# Tuning a minibinder against a Streptococcus uberis ABC transporter ATP-binding protein

The target was the ATP-binding protein of an ABC transporter from Streptococcus uberis.

Target sequence: MDLKLELVNVSKKVDKTEILHHINCCFNEGINGILGANGAGKTTLLNLIINNKKYKGDIFFNNKPFNNININEIGFLPQDFNCFESFSAIEFMDYMAILKGVSKESRKEECEYYLSLVGLNLVSRQKINTFSGGMKQRLGIAQALLNNPKILIFDEPTVGLDPKERLKFRNMLSQLSQNRIVIFSSHIVSDIEEIASSITIIKKGRIEGHGNMESLLLELEGKIWEFVEEVQEKFKPDNDMILISENTQKEKKGFRVYSPIKPYPNAVLVEPKLEDLYIYHFRDEVK

Starting binder: NENKFFLRFILKLFKKELKKLLKKLEKKYEKEDNEEAKEIIEAAQEVLEFIDSDDDDVIDYDYKDFMKVMEALFKMIKKELD

Computed backbone of the complex, before any changes:
Amino acid sequence: MDLKLELVNVSKKVDKTEILHHINCCFNEGINGILGANGAGKTTLLNLIINNKKYKGDIFFNNKPFNNININEIGFLPQDFNCFESFSAIEFMDYMAILKGVSKESRKEECEYYLSLVGLNLVSRQKINTFSGGMKQRLGIAQALLNNPKILIFDEPTVGLDPKERLKFRNMLSQLSQNRIVIFSSHIVSDIEEIASSITIIKKGRIEGHGNMESLLLELEGKIWEFVEEVQEKFKPDNDMILISENTQKEKKGFRVYSPIKPYPNAVLVEPKLEDLYIYHFRDEVK
Amino acid sequence: NENKFFLRFILKLFKKELKKLLKKLEKKYEKEDNEEAKEIIEAAQEVLEFIDSDDDDVIDYDYKDFMKVMEALFKMIKKELD
């Protein structure tokens, strides 16, 4: 009934360099977001789950060793599948359905169903090389769903999508997460904030935070401030203060900062946001 | 490159399905002398031996050409199983 993928003290080396360090996290039924900068270990973590070898530690699916899982229980949305661009969408779907073990009797119907679900039914006979980035992404979702897998893994799925396409993706994920573990990676805070019910923050191959947004933001409670200054004033943070954002309207600058104590008499305490937490964790990286 | 991770996933799927289809084909022609089926069985066994190396060298081949071989092999097996 309740789906769970659990990593216990998982470490991974690539070419004698440890990329993942003692990872402990749990992905449950619903939408699980992995947030981190590029190079933080997101893709290595996803690939480790997909390929399931050459790591230390243990992975469990529904409290059983993960190596017992049928590979058909995993649907994978890659960032790019250019090697299939000469196929039509329906040819690619049929090929993937065969590889995933969809029965001969249901194959045509299942392929047509998922193409329709992602809004590609009218272009199914067109070659993939004619598809926009959003169309390729929707085709990638359709193939990932073949044979009704219980684990869906999406690697940076919102890159290259315009706002309308992102909204469609968000709505689709909500439906896909019923009775499934959906794991998606992103470096875009707003996508994680709007979509994920569980968040994992990874930095330099380590888990920096894991849980729902409410529990993660407790770290910053009472420490996020806003204040306004004249445009010509220079912001002078002390060592314990972190600039989150600033804007300029007319003759004034608005500042949003992390500070463990009230930074100025006119500063107003405000509720933390996931972006505040991201800046807090990744403040040592140059923008 | 990110294509390598997806292609590795595809290769794992292909290996599993090819073994399944090959077993069916071998059983269908177990006592029958069919030269075309025999050639297909031998080709499939060679592809499986190549894939089973579990060696990163398999990943370094031109996957476009390998995908064409896999597609052709599946079509030939499906034809013989019909």
């Amino acid at each position: 009934m309740d789906l769970k993928l659990e990593l216990v003290n998982v470490s991974k080396k690539v070419d004698k360099t440890e990329i993942l360090h003692h990872i402990n996290c749990c992905f449950n039924e619903g939408i699980n977001g992995i947030l981190g900068a590029n190079g933080a270990g997101k893709t290595t973590l996803l690939n480790l789950i997909i390929n399931n070898k050459k790591y230390k530690g243990d992975i469990f699916f529904n409290n059983k060793p993960f190596n017992n899982i049928n590979i058909n229980e995993i649907g994978f949305l890659p960032q790019d599948f250019n090697c299939f661009e000469s196929f039509s969408a329906i040819e690619f779907m049929d090929y993937m359905a065969i590889l995933k073990g969809v029965s001969k009797e249901s194959r045509k119907e299942e392929c047509e169903y998922y193409l329709s679900l992602v809004g590609l039914n009218l272009v199914s006979r067109q070659k993939i090389n004619t598809f926009s980035g959003g169309m390729k992404q929707r085709l990638g979702i359709a193939q990932a769903l073949l044979n009704n897998p219980k684990i869906l893994i999406f690697d940076e799925p919102t890159v290259g999508l315009d706002p309308k396409e992102r909204l469609k993706f968000r709505n689709m994920l909500s439906q896909l997460s019923q009775n499934r573990i959906v794991i998606f990676s992103s470096h875009i805070v707003s996508d994680i904030e709007e979509i994920a019910s569980s968040i994992t923050i990874i930095k330099k191959g380590r888990i920096e935070g894991h849980g729902n947004m409410e529990s993660l933001l407790l770290e910053l409670e009472g420490k996020i401030w806003e204040f306004v200054e004249e445009v010509q004033e220079k912001f002078k943070p002390d060592n314990d203060m972190i600039l989150i954002s600033e804007n300029t309207q007319k003759e004034k600058k608005g500042f949003r900062v992390y500070s463990p104590i009230k930074p100025y008499p006119n500063a107003v305490l405000v509720e933390p946001k996931l972006e505040d937490l991201y800046i807090y964790h990744f403040r040592d990286e140059v923008k | 490159n990110e294509n390598k991770f997806f292609l590795r996933f595809i290769l794992k799927l292909f290996k599993k399905e090819l073994k399944k289809l090959l077993k069916k084909l071998e059983k269908k022609y177990e006592k029958e002398d069919n030269e075309e089926a025999k050639e297909i069985i031998e080709a499939a066994q060679e592809v499986l031996e190549f894939i089973d190396s579990d060696d990163d060298d398999v990943i370094d081949y031109d996957y476009k050409d390998f995908m064409k071989v896999m597609e052709a092999l599946f079509k030939m097996i499906k034809k013989e199983l019909d």

All structures and binding changes here were predicted by computation, not observed in experiments.

## Helices 1 and 3 and the surface around target Tyr95

Put simply, Asn3→Gly + Lys12→Pro + Glu71→Met was predicted to leave the binder sticking about as tightly as before. Binder Met71 settled against target Phe87 and Tyr95, which the glutamate had only grazed. Pro12, however, lost the lysine's hydrogen bond to the target Asn51 backbone and its contact with target Ile71. Gains and losses may have cancelled, and the starting sequence remained the working design.

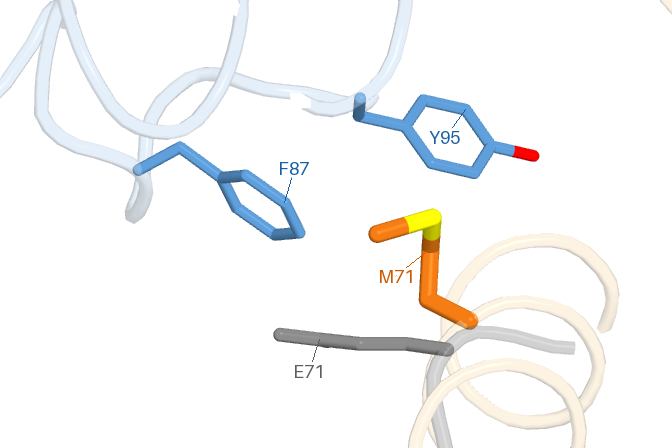
Glu71→Met beside target Phe87 and Tyr95, with the old side chain gray, the new one orange and target residues blue. In every panel, a dashed line is a polar contact in that particular model; the text follows the consensus of the predictions, so the two can differ.

What Arg8→Ile + Phe14→Met + Phe74→His did to predicted binding was strengthen it, and this variant became the working design. Binder Phe74 had rested on target Ile98 and Leu99, whereas His74 lay against Tyr95. Binder Met14 kept the contact with target Leu99, and position 8 still only brushed target Asn51. A smaller, polar ring may suit the area around Tyr95, but the three replacements were never separated.

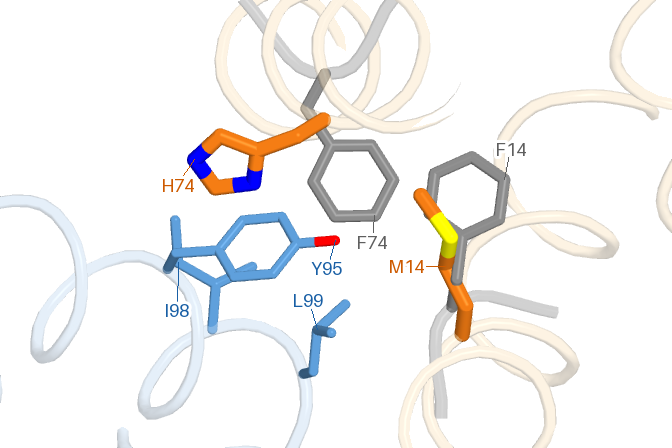
Phe74→His and Phe14→Met with target Tyr95, Ile98 and Leu99.

## The patches around target Phe76 and Phe84

Phe9→Ile + Ser53→Thr + Tyr63→Gln greatly weakened modelled binding and was dropped. Binder Phe9 had spanned target Ile50, Ile71, Ile74 and Phe76, but the shorter, branched isoleucine reached only Ile50 and Phe76. Binder position 53 also lost its backbone hydrogen bond to target Lys53, and Gln63 made no lasting contact. An underfilled hydrophobic patch was one plausible cause.

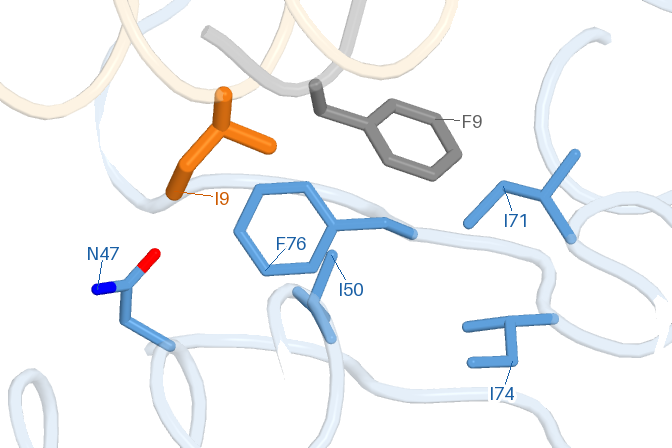
Phe9→Ile among target Ile50, Ile71, Ile74 and Phe76.

The Phe9→Leu + Glu17→Ile variant was computed to bind less tightly than the working design, which stayed unchanged. Binder Leu9 retained target Ile50, Ile71 and Phe76 but missed Ile74. Closer packing of binder Ile17 on target Ile98 and Leu99 did not rescue the pair. Both aliphatic replacements at position 9 had lost Ile74, suggesting that this patch needed the reach of a ring.

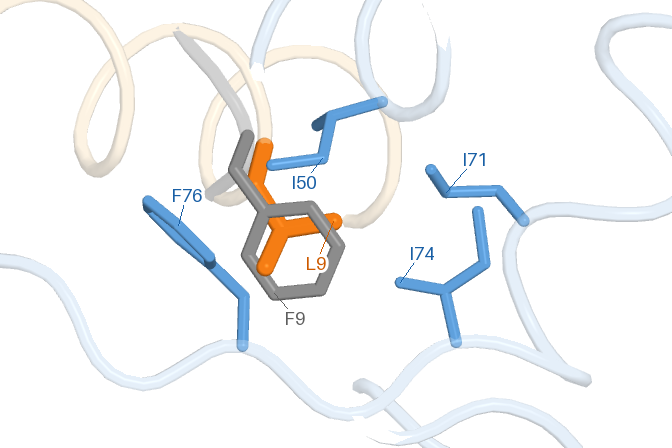
Phe9→Leu with target Ile50, Ile71, Ile74 and Phe76.

Owing to Glu17→Gln + Glu71→His, the modelled complex strengthened, and both replacements were kept. Binder Glu71 had leaned only on target Phe87, while His71 touched Phe84, Phe87 and Tyr95 and hydrogen-bonded to Tyr95. A ring with polar atoms probably suited this aromatic cluster better than a carboxylate. Binder Gln17 made only glancing contacts, though removing its charge may also have mattered.

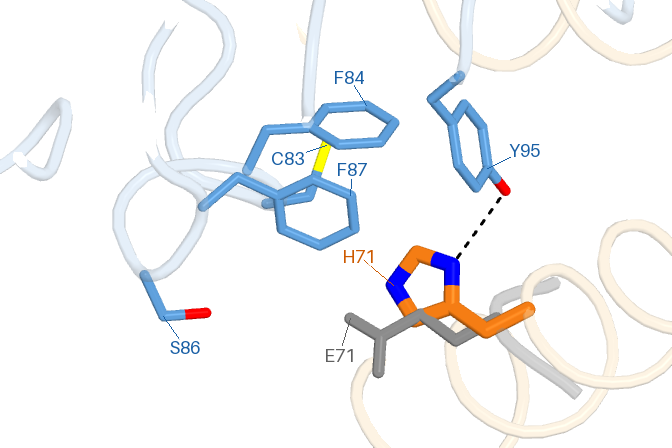
Glu71→His beside target Phe84, Phe87 and Tyr95.

With Phe6→Tyr + Met70→Ser, the binder was expected to bind less strongly, so neither was kept. Binder Tyr6 gained a hydrogen bond to target Gln143 and contact with Cys83, but lost Phe84, Phe92 and Met96. Binder Ser70 added a hydrogen bond to target Tyr95, while the loop at binder positions 53 and 54 lost its backbone bonds to the target. Accommodating the tyrosine hydroxyl may have pulled the ring out of its hydrophobic seat.

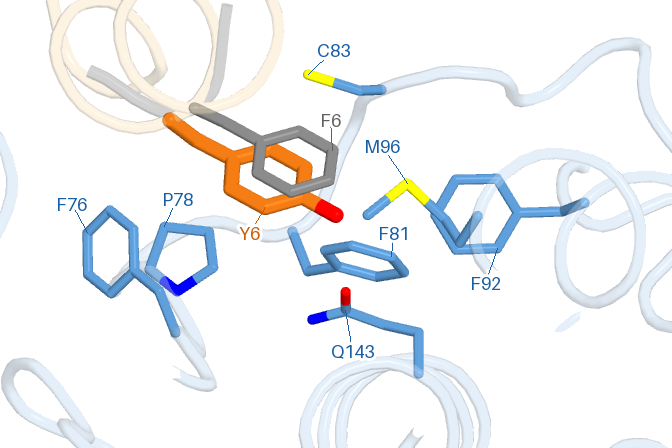
Phe6→Tyr among target Phe76, Pro78, Phe81, Phe92, Met96 and Gln143.

Put simply, Phe5→Met + Phe9→Tyr + Asp82→Tyr made the binder stick more tightly in the prediction, and all three entered the working design. Binder Tyr9 kept the phenylalanine's packing partners and added hydrogen bonds to target Lys100 and the Ile74 backbone. Unlike at position 6, the hydroxyl came without lost packing.

Binder Met5 exchanged target Thr43 for Leu46 and Asp155. Binder Tyr82 gave up a salt bridge with target Arg107 to lie on Ile98 and Gly101. Any of the three could have contributed.

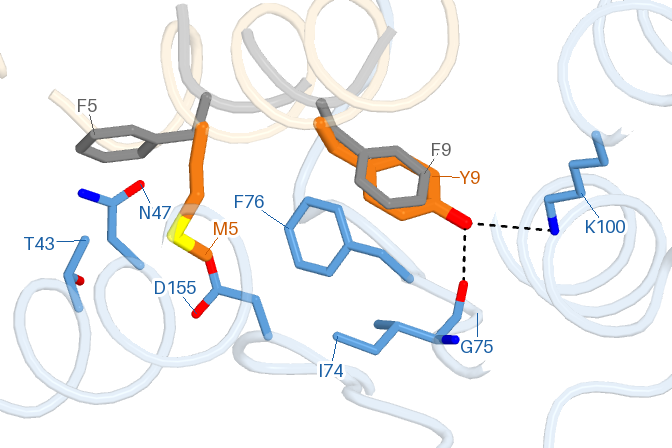
Phe9→Tyr and Phe5→Met with target Asn47, Ile74, Phe76, Lys100 and Asp155.

## The binder's two ends

What Glu2→Ser + Asn3→Leu did to computed binding was leave it about as it was, and the pair was not adopted. Both original residues had only skimmed the target. Binder Ser2 hydrogen-bonded to the backbone of target Gln79 and Asp80, and binder Leu3 met target Cys83. Such contacts from a presumably mobile end may have been worth little.

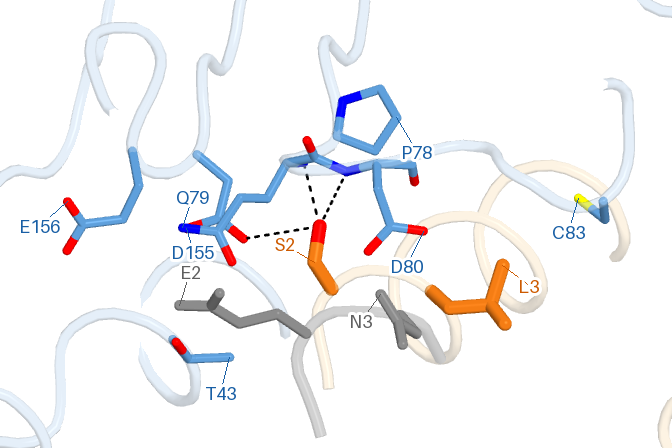
Glu2→Ser and Asn3→Leu near target Gln79, Asp80 and Cys83.

Tyr61→Ile + Tyr82→Asp weakened predicted binding and was discarded. Binder Asp82 recovered its salt bridge with target Arg107 and its contact with Lys104, at the cost of the tyrosine's packing on Ile98 and Gly101. That packing may have outweighed the charge pair. Binder position 61 had no stable target contact either way, but could have affected the fold.

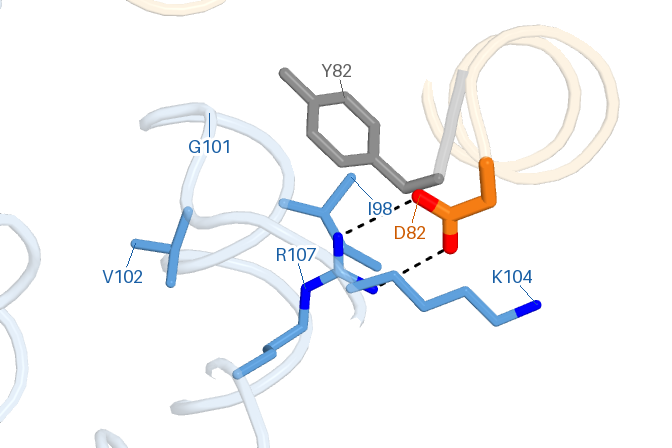
Tyr82→Asp with target Ile98, Gly101, Lys104 and Arg107.

## The middle of helix 1 and the loop after helix 2

The Leu13→Tyr + Asp56→Trp variant was modelled to bind about as tightly as the working design and was set aside. Binder Tyr13 kept the leucine's partners, reached target Asn72 and hydrogen-bonded to the backbone of Ile71 and Ile74. Meanwhile, binder Tyr9 moved its backbone bond from target Ile74 to Phe76, so the two tyrosines may have competed. Binder Trp56, like the aspartate, hardly engaged the target.

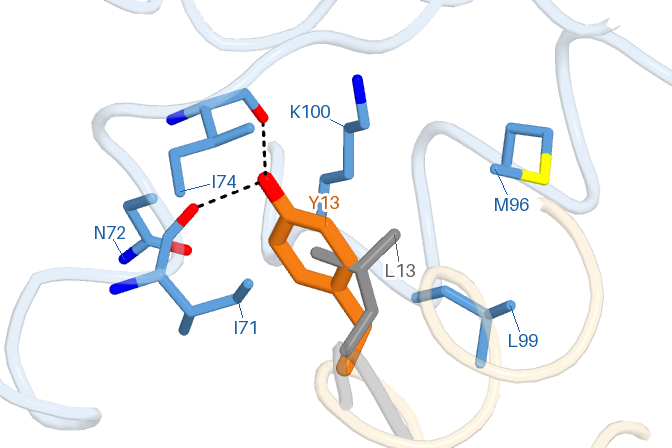
Leu13→Tyr among target Ile71, Asn72, Ile74, Leu99 and Lys100.

After Lys15→His + Asp56→Glu, the predicted complex held about as firmly as before, and the working design stood. The longer binder Glu56 formed a salt bridge with the target's Lys12, while binder position 15 stayed off the interface. Surface salt bridges often add little, because both charges are already well solvated by water.

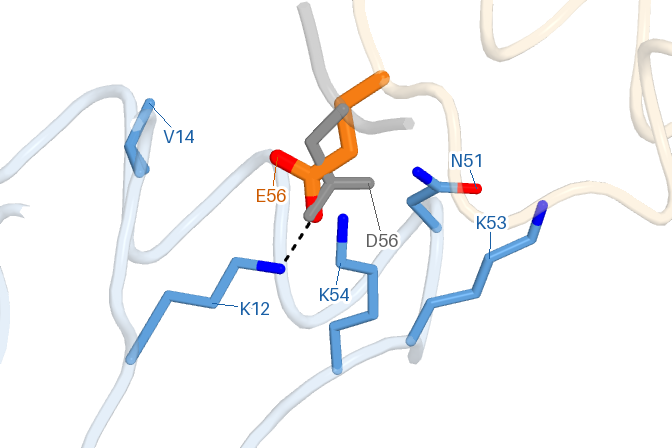
Asp56→Glu near target Lys12, Asn51, Lys53 and Lys54.

## The rim of the interface

With Asn3→Leu + Ala72→Thr, the binder was predicted to bind more strongly, and this became the working design. Neither new side chain touched the target consistently, so their own contacts did not explain the gain. Elsewhere, binder Lys4 and Asp56 formed salt bridges with target Asp80 and Lys53, respectively, and binder Leu7 met target Cys83. A small shift in the binder's seating was one possible reason.

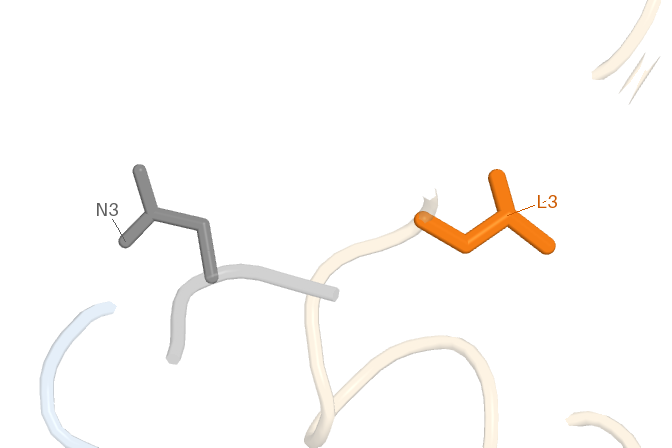
Asn3→Leu, with the old binder laid onto the new pose and no target residue near enough to draw.

Put simply, Glu2→Ser + Lys12→Arg + Leu81→Gln made the modelled binder stick far less tightly, and the variant was rejected. Binder Arg12 traded the lysine's hydrogen bond to target Asn68 for bonds to the Ile50 and Asn51 backbone. Binder Ser2 bonded to target Gln79 and Asp155, and binder Gln81 to target Ile98 and Arg107, where neither original residue had made stable contact. Alongside these additions, the recently gained contacts of binder Lys4 and Leu7 disappeared.

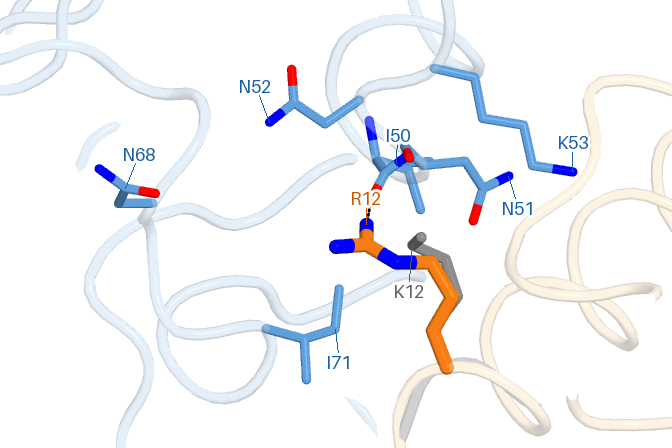
Lys12→Arg beside target Ile50, Asn51, Asn68 and Ile71.

What Glu2→Ser + Ile59→Lys + Leu81→Gln did to predicted binding was weaken it sharply, so it too was dropped. Binder Ser2 again bonded to target Gln79, and binder Gln81 to target Arg107, while position 59 remained out of contact. The binder's Lys4 and Leu7 contacts vanished again. Since binder Lys12 was unchanged here, a large loss did not require the arginine.

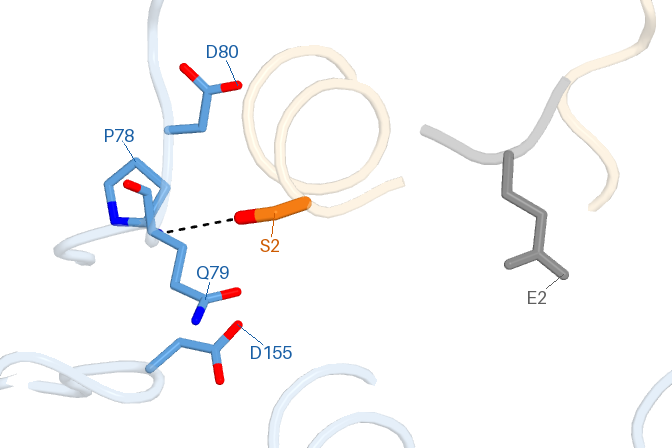
Glu2→Ser near target Pro78, Gln79, Asp80 and Asp155, with the old binder laid onto the new pose.

Lys12→Arg + Tyr82→Asp weakened computed binding and was not kept. Binder Arg12 held only target Ile71, losing Ile50, Asn51 and the hydrogen bond to Asn68. Binder Asp82 once more exchanged packing on target Ile98 and Gly101 for Lys104 and the Arg107 salt bridge. This fitted a preference for tyrosine at position 82, although either replacement could have been responsible.

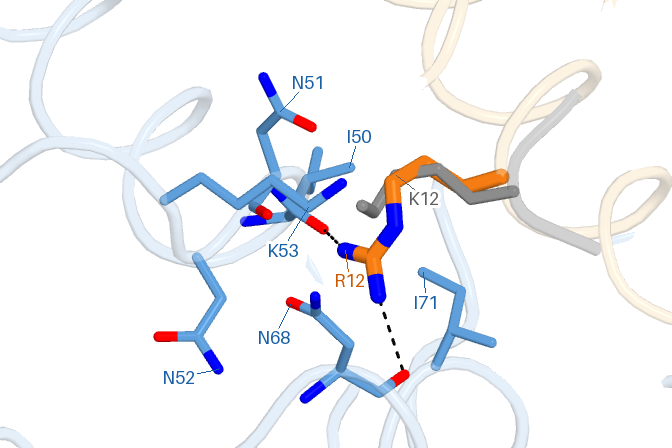
Lys12→Arg with target Ile50, Asn51, Asn68 and Ile71.

The Val69→Asp + Leu81→Gln variant was predicted to bind far less tightly than the working design, which was retained. Binder Gln81 bonded to target Arg107, but neighbouring Tyr82 lost its hold on target Ile98. Binder position 69 made no lasting target contact before or after.

All three variants carrying Gln81 had fared much worse, suggesting that Leu81 supported the binder's own packing. It was never replaced alone, however, and new charges at positions 59 or 69 could also have disturbed the fold.

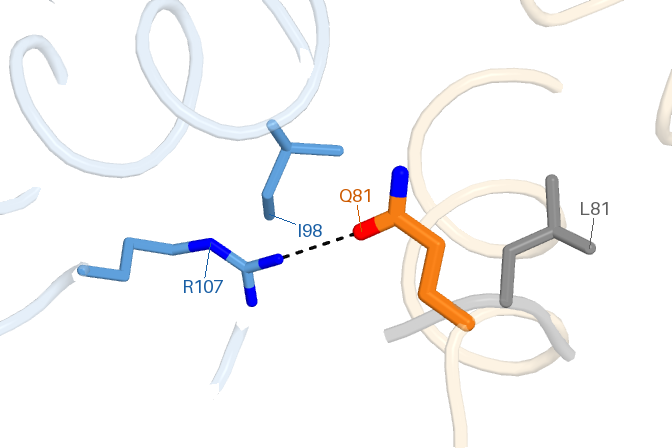
Leu81→Gln beside target Ile98 and Arg107.

## The whole interface

The best design was predicted to bind far better than the start. It carried Asn3→Leu + Phe5→Met + Arg8→Ile + Phe9→Tyr + Phe14→Met + Glu17→Gln + Glu71→His + Ala72→Thr + Phe74→His + Asp82→Tyr.

Final binder: NELKMFLIYILKLMKKQLKKLLKKLEKKYEKEDNEEAKEIIEAAQEVLEFIDSDDDDVIDYDYKDFMKVMHTLHKMIKKELY

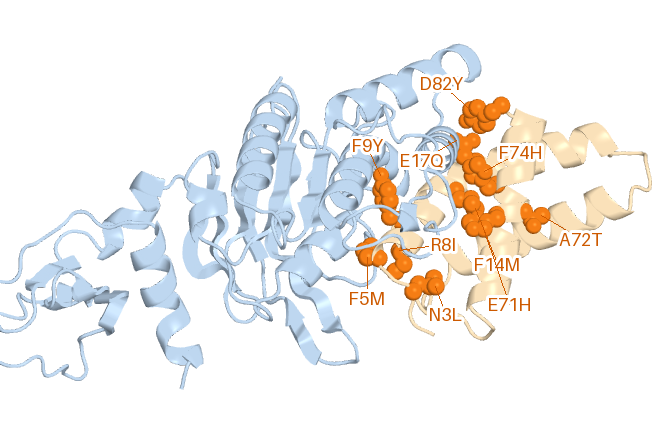
The final complex, with the target pale blue, the binder pale orange and side chains that differ from the start as orange spheres.

The predictions favored two aromatic anchors on binder helix 1. Phe6 filled the largely hydrophobic pocket around target Phe76, Phe92 and Met96, while Tyr9 covered target Ile50, Ile71 and Ile74 and found partners for its hydroxyl. Nonpolar side chains at binder positions 5, 10, 13 and 14 surrounded them, with Lys12 bonding to target Asn68. Along helix 3 and beyond, the favored designs placed His71 and His74 against target Tyr95, and Tyr82 on target Ile98.

With the caveat that replacements always came in groups, the predictions argued against aliphatic residues at binder position 9, tyrosine at 6, arginine at 12, aspartate at 82 and especially glutamine at 81. They favored hydrogen bonds that came with preserved hydrophobic packing, and gave no reliable reward for extra polar contacts at the rim.